# Editing a nanobody against a RelE/ParE family toxin

A tyrosine, one place from the end of its chain, stands out in an arginine-rich site on the target, a bacterial type II toxin of the RelE/ParE family. Nothing here has been tested at the bench: structures and binding effects alike are computed.

Target sequence: MAYAISYAASAATTLRKLGQRTARRLREAIGKLARAPRPPGFIQLKGGAGEMRIWVGDHRVIYEILDGEPVIMVPRIGHRREVYR

Starting nanobody: QVQLQESGGGLVQAGESLRLSCAASGGTNRLEEMGWFRQAPGKEREFVASIDVYTGKTYAMDFVKGRFTISRDNSKNTLYLQMNSLKPEDTAVYYCAALDYYGDTHKPTDMSYWGQGTQVTVSS

Numbering runs sequentially along each chain. Edited residues belong to the binder, and the residues they touch belong to the target. Each candidate is compared with the template, the best design so far.

## Y54V/Y101W/Y102F

Tyr54 in CDR2 lies against Ile43, Leu45 and Lys46, while Tyr101 and Tyr102 in CDR3 hydrogen-bond to Glu51. What happens to binding?

Predicted binding is greatly reduced, and no reliable pose emerges. Lost hydroxyls or valine's shorter reach could be responsible.

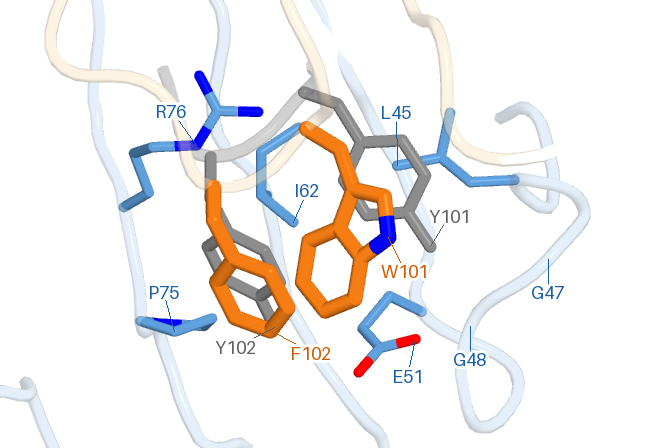
Y101W/Y102F near target Leu45, Glu51 and Arg76, with old side chains gray, new ones orange and target residues blue. These views use one predicted model apiece and draw its polar contacts as dashes; a bond that most other predictions lack is treated as absent in the text.

## R30N/E32Y/T105S

In CDR1, Arg30 grazes Gly47 and Glu32 forms salt bridges with Arg53 and Arg60. Thr105 bonds to the His79 backbone. Which way does affinity move?

It likely drops steeply, and the placement is uncertain. Neutral tyrosine cannot replace those salt bridges, which may matter.

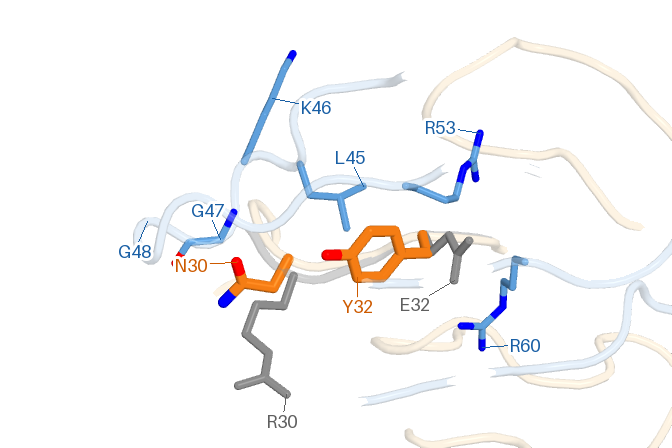
E32Y/R30N laid onto the template's pose, near target Gly47, Arg53 and Arg60.

## R30M/E32R/D52H

Arg30 brushes Gly47, Glu32 pairs with Arg53 and Arg60, and Asp52 also pairs with Arg53. How does this candidate compare?

Binding is likely much impaired, with no dependable pose. Removing acids and setting arginine against arginines probably turns attraction into repulsion.

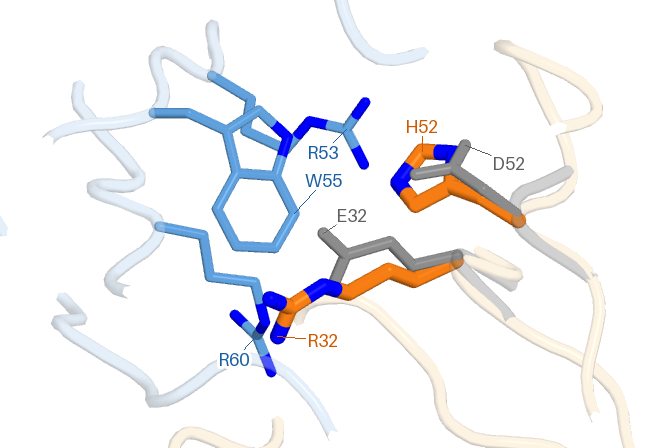
E32R/D52H overlaid on the template's pose, beside target Arg53, Trp55 and Arg60.

## Y59F/Y102F/D110Y

Tyr59 skims Arg85, Tyr102 bonds to Glu51, and Asp110 bonds through its backbone to Arg81. What follows for binding?

The prediction is far weaker binding. In a shifted pose, Phe59 meets Arg80, Phe102 rests on Gly48 and Glu51, and Tyr110 reaches Val83 and Tyr84. The new packing may not repay the lost Glu51 hydrogen bond and binder Glu33's broken salt bridge to Arg81.

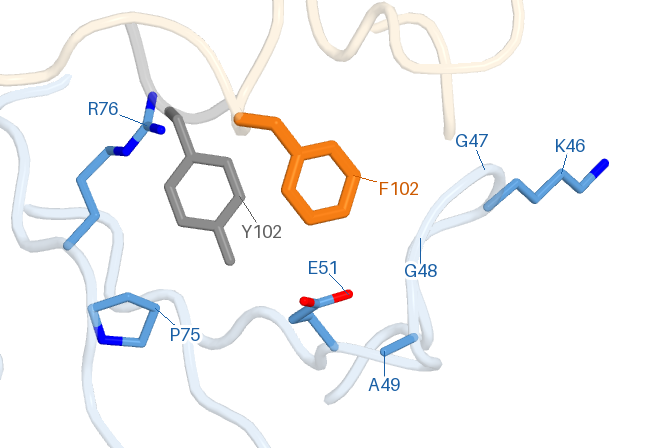
Y102F near target Gly48, Glu51 and Arg76.

## Y59H/D110E/M111S

Tyr59 lightly touches Arg85, while Asp110 and Met111 contact Arg81. Does affinity rise or fall?

Likely neither, so the template stays. The pose is different: His59 bonds to Arg80, Glu110 pairs with Arg60 and Arg76, and Ser111 has no stable partner. Gains and losses may cancel.

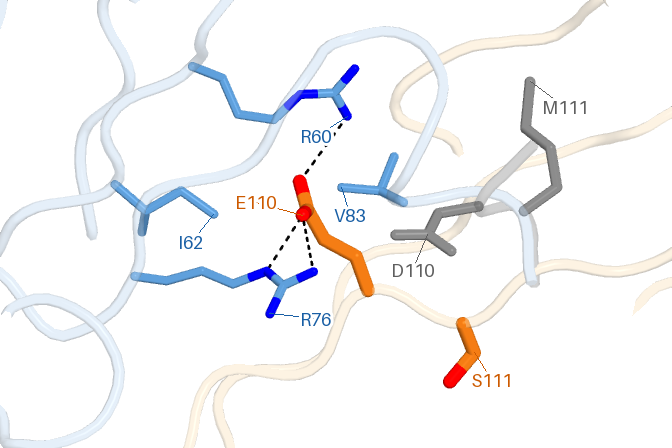
D110E/M111S near target Arg60, Arg76 and Val83, with the old binder laid onto the new pose.

## E32R/S50L/Y102G

Glu32 pairs with Arg53 and Arg60, Ser50 has no stable partner, and Tyr102 lies against Glu51, Pro75 and Arg76. What is expected against the template?

Much poorer binding is expected, and the model settles on no pose. Charge reversal is again a suspect, though glycine could also loosen CDR3.

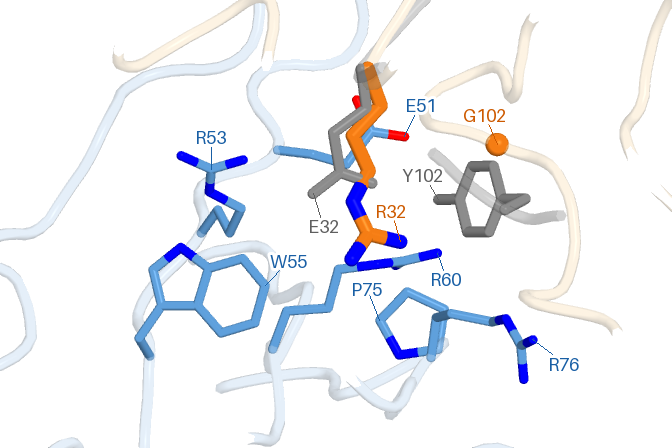
E32R/Y102G on the template's pose, near target Glu51, Arg53 and Arg60.

## Y101W/Y102W/P108S

Tyr101 sits against Leu45, Gly47, Glu51 and Ile62, Tyr102 bonds to Glu51, and Pro108's backbone bonds to Arg81. How does binding respond?

Predicted binding is enhanced, and this candidate becomes the template. The pose shifts, with Trp101 covering Leu45, Lys46, Gly48, Glu51 and Ile62 and bonding to the Lys46 backbone. Trp102 only grazes the target, and Ser108 loses steady contact. Binder Glu33 trades Arg81 for Arg60 and Tyr84. The broad indole at 101 plausibly suits this loop, but it also appeared in the first candidate, so context matters.

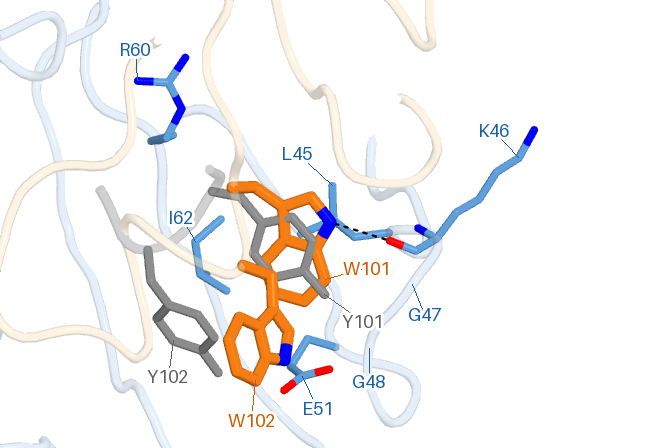
Y101W/Y102W near target Leu45, Lys46, Glu51 and Ile62.

## N29S/E33D/W102F

Asn29 and Trp102 skim the loop around Gly47, while Glu33 bonds to Arg60 and Tyr84. Where does affinity go?

Likely far downward, with no trustworthy pose. Aspartate keeps the charge but may be too short to reach both partners.

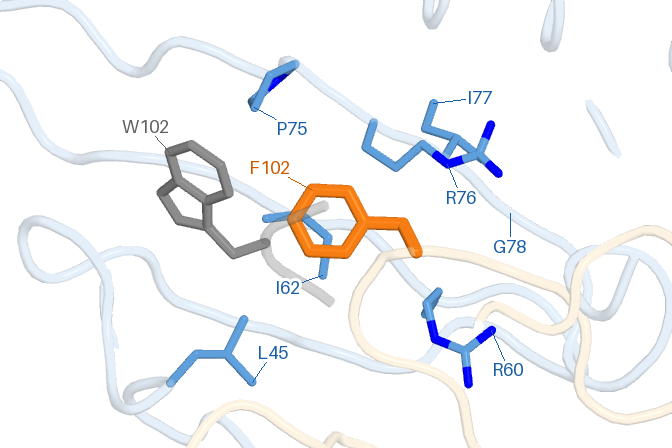
W102F laid onto the template's pose, near target Leu45, Arg60 and Arg76.

## R30I/D52F/L99Y

Arg30 rests on Gly47, Asp52 pairs with Arg53, and Leu99 touches Val83 and Tyr84. How does this set fare?

It likely binds far less well, and its position is unresolved. Phenylalanine forfeits a salt bridge, and tyrosine may crowd the target's tail.

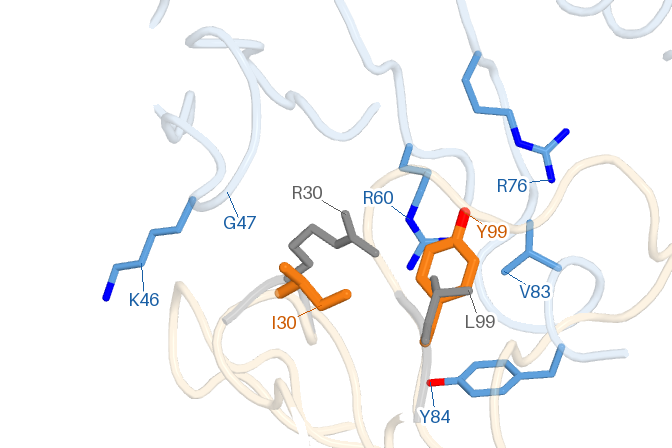
L99Y/R30I overlaid on the template's pose, near target Gly47, Val83 and Tyr84.

## E32Y/G35P/D104T

Glu32 pairs with Arg53 and Arg60, Gly35 grazes Tyr84, and Asp104 pairs with Arg76. What is the consequence for binding?

Modelled binding is sharply reduced, without a credible pose. Two acids leave a basic surface, and proline may distort the binder's strand.

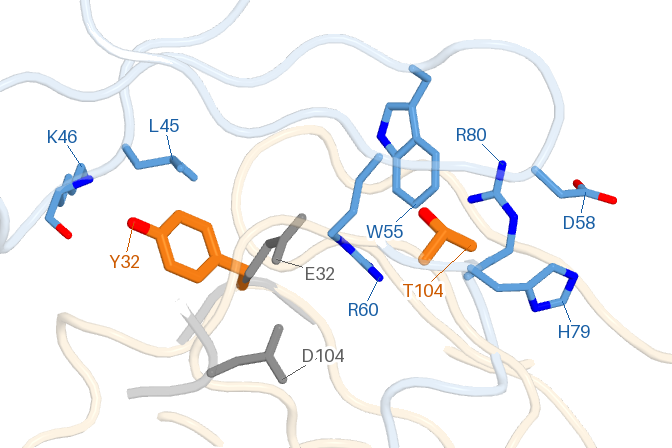
E32Y/D104T on the template's pose, near target Trp55, Arg60 and Arg80.

## D52E/Y54R/Y59P

In CDR2, Asp52 pairs with Arg53, Tyr54 lies along Ile43, Leu45 and Lys46, and Tyr59 bonds to Arg80. Which direction does affinity take?

It likely falls a long way, and the docking is uncertain. Two aromatic contacts disappear, and the new arginine may be repelled by Lys46.

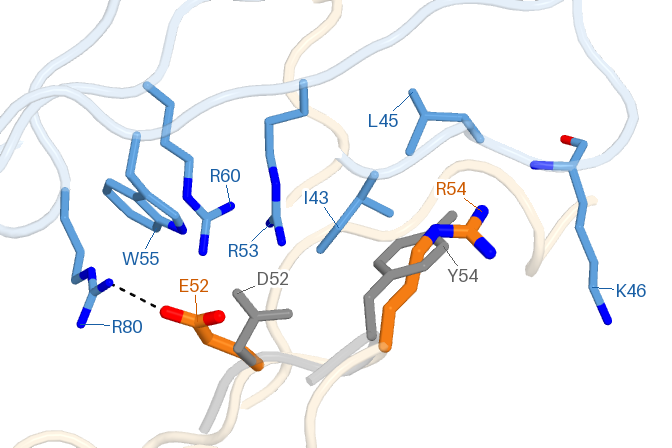
Y54R/D52E near target Leu45, Lys46 and Arg53.

## N29G/G35S/A97F

Asn29 brushes Lys46 and Gly47, Gly35 skims Tyr84, and Ala97 sits against that ring. How does the candidate measure up?

Its predicted binding is far poorer. The pose shifts, Gly29 still grazes Lys46, and Ser35, Phe97 and binder Glu33 all lose Tyr84. The added bulk may displace the ring.

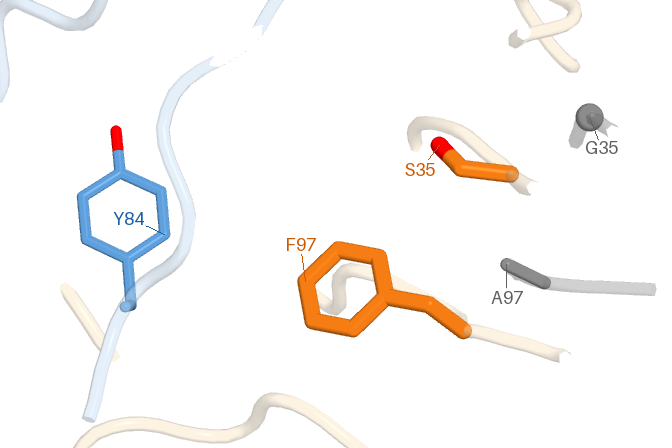
A97F/G35S beside target Tyr84.

## N29S/S50T/D104Y

Asn29 grazes Lys46 and Gly47, Ser50 lacks a steady contact, and Asp104 pairs with Arg76. What becomes of binding?

It is predicted to improve, and these edits join the template. Ser29 remains peripheral, while Thr50 reaches Tyr84. Tyr104 nestles among Arg60, Ile62, Arg76, Glu82 and Val83, hydrogen-bonding to Glu82 and, through its backbone, Arg76. Aromatic rings pack well against arginines, which may outweigh the lost salt bridge, though no edit is tested alone.

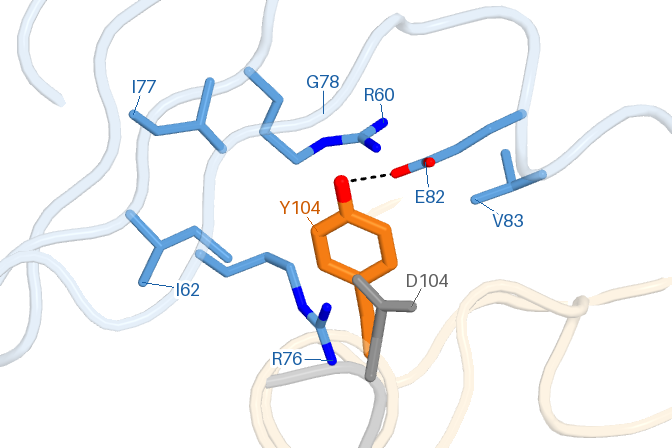
D104Y among target Arg60, Ile62, Arg76, Glu82 and Val83.

## T50S/L99I/W101V

Thr50 touches Tyr84, Leu99 touches Val83, and Trp101 spans Leu45, Gly48 and Glu51 while bonding to Lys46. Is affinity pushed up or down?

Likely down, by a wide margin. Ile99 contacts Val83 and Tyr84, but Ser50 only skims Tyr84 and Val101 retains just Leu45. The smaller side chains probably leave gaps.

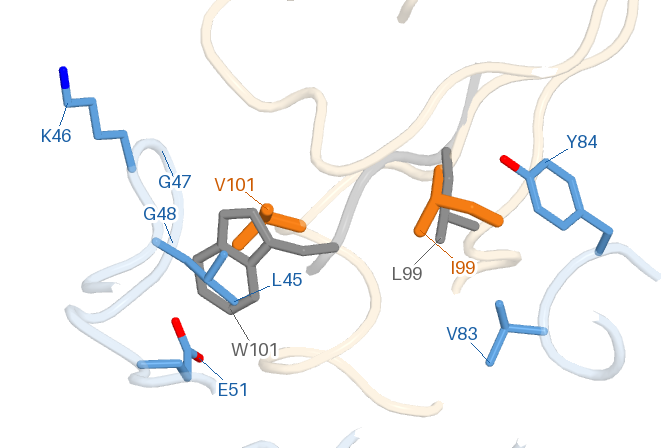
W101V/L99I near target Leu45, Glu51, Val83 and Tyr84.

## E32G/Y54D/T105R

Glu32 pairs with Arg53 and Arg60, Tyr54 covers Ile43, Leu45 and Lys46, and Thr105 fits against Ile62, Pro75 and Arg76. What is expected this time?

Binding is likely severely impaired, and no convincing pose appears. Salt bridges and aromatic packing are removed, while positive charge is added near Arg76.

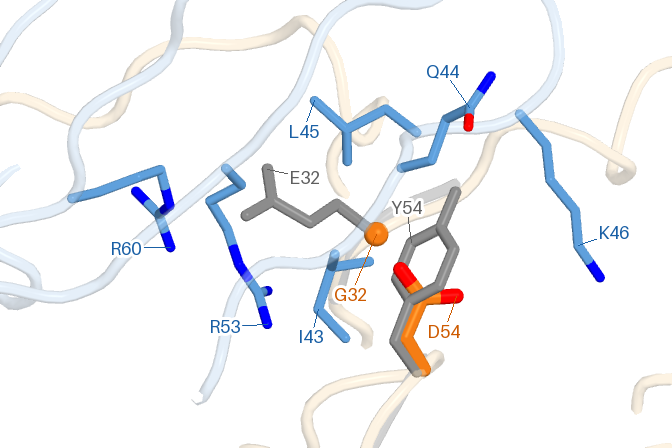
Y54D/E32G laid onto the template's pose, near target Leu45, Arg53 and Arg60.

## S29E/Y59E/T105D

Ser29 brushes Lys46 and Gly47, Tyr59 engages Arg80, Arg81 and Tyr84, and Thr105 meets Ile62, Pro75 and Arg76. What do these acids do to binding?

They are predicted to weaken it greatly. The pose shifts, Glu29 stays marginal, and Glu59 and Asp105 find no lasting partners. Opposite charge apparently cannot replace a close fit.

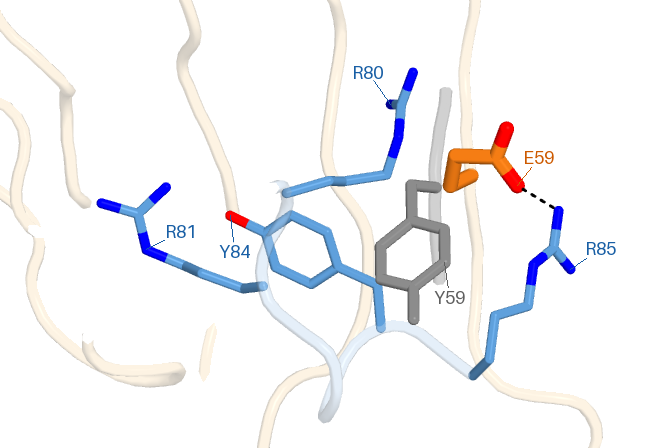
Y59E near target Arg80, Arg81 and Tyr84.

## D52E/L99Y/Y104K

Asp52 pairs with Arg53, Leu99 touches Val83, and Tyr104 sits among Arg60, Arg76 and Glu82. How does affinity shift?

It likely drops heavily, with no secure pose. Lysine puts positive charge among arginines, though both other edits also appeared in earlier candidates that lost their pose.

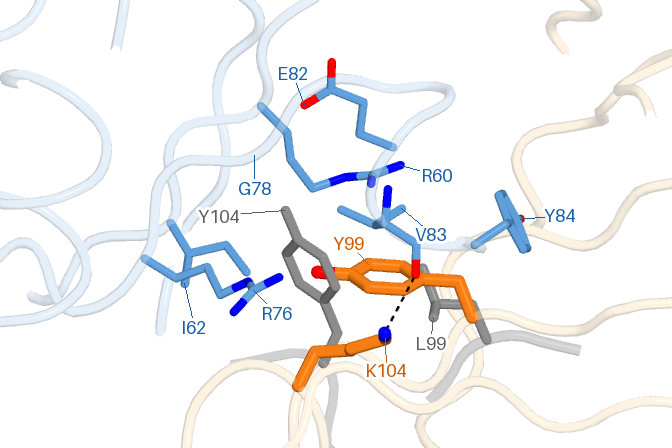
Y104K/L99Y near target Arg60, Arg76, Glu82 and Val83.

## E32D/T105Y/T109S

Glu32 pairs with Arg53 and Arg60, Thr105 meets Ile62, Pro75 and Arg76, and Thr109 contacts Glu82 and Arg85. Where does this candidate stand?

Its expected binding is far below the template's. Asp32 keeps the salt bridges without packing on Arg60, Tyr105 gains Glu51 and Glu64 but leaves Arg76, and Ser109 loses contact. These mixed changes do not readily explain so large a drop.

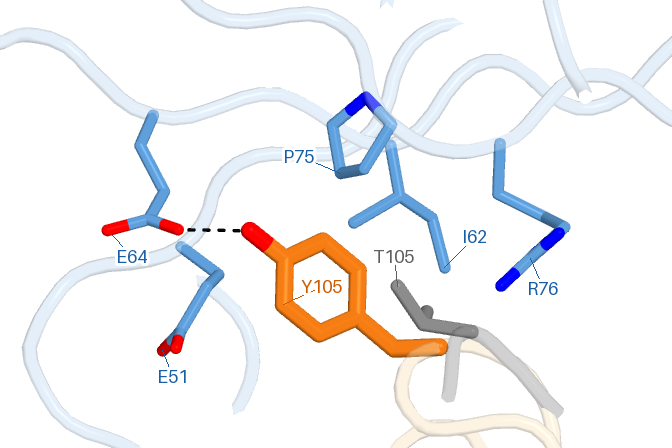
T105Y near target Glu51, Ile62, Glu64 and Arg76.

## The final design

The best design combines Y101W/Y102W/P108S with N29S/S50T/D104Y. It is predicted to bind far better than the start, with a confidently modelled interface.

Final sequence: QVQLQESGGGLVQAGESLRLSCAASGGTSRLEEMGWFRQAPGKEREFVATIDVYTGKTYAMDFVKGRFTISRDNSKNTLYLQMNSLKPEDTAVYYCAALDWWGYTHKSTDMSYWGQGTQVTVSS

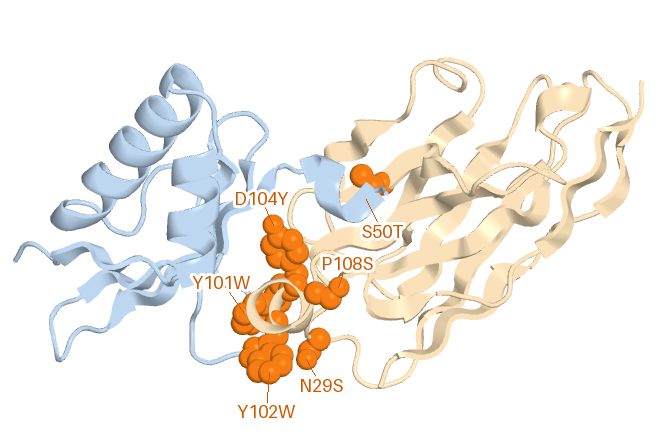
The final complex, with the target pale blue, the binder pale orange and side chains changed from the start as orange spheres.

## What does this target want from a binder?

The predictions favor well-placed acids supported by aromatic packing, although grouped edits leave each position's share uncertain. Binder Glu32, Glu33 and Asp52 meet target Arg53 and Arg60, and binder Asp110 pairs with Arg85. Binder Tyr54 and Trp101 cover the target loop around Leu45 and Lys46, while Tyr104 and compact Thr105 fit around target Ile62 and Arg76. Target Tyr84 is cradled by binder Glu33, Phe37, Phe47, Thr50, Tyr59 and Met111, with Leu99 against neighboring Val83.

The predictions disfavor positive charge facing the arginines, small or charged replacements for the contacting aromatics, and extra bulk at binder positions 35, 97 and 99. Even candidates that only resize an interface acid alongside other edits fare poorly, so reach appears to matter along with charge.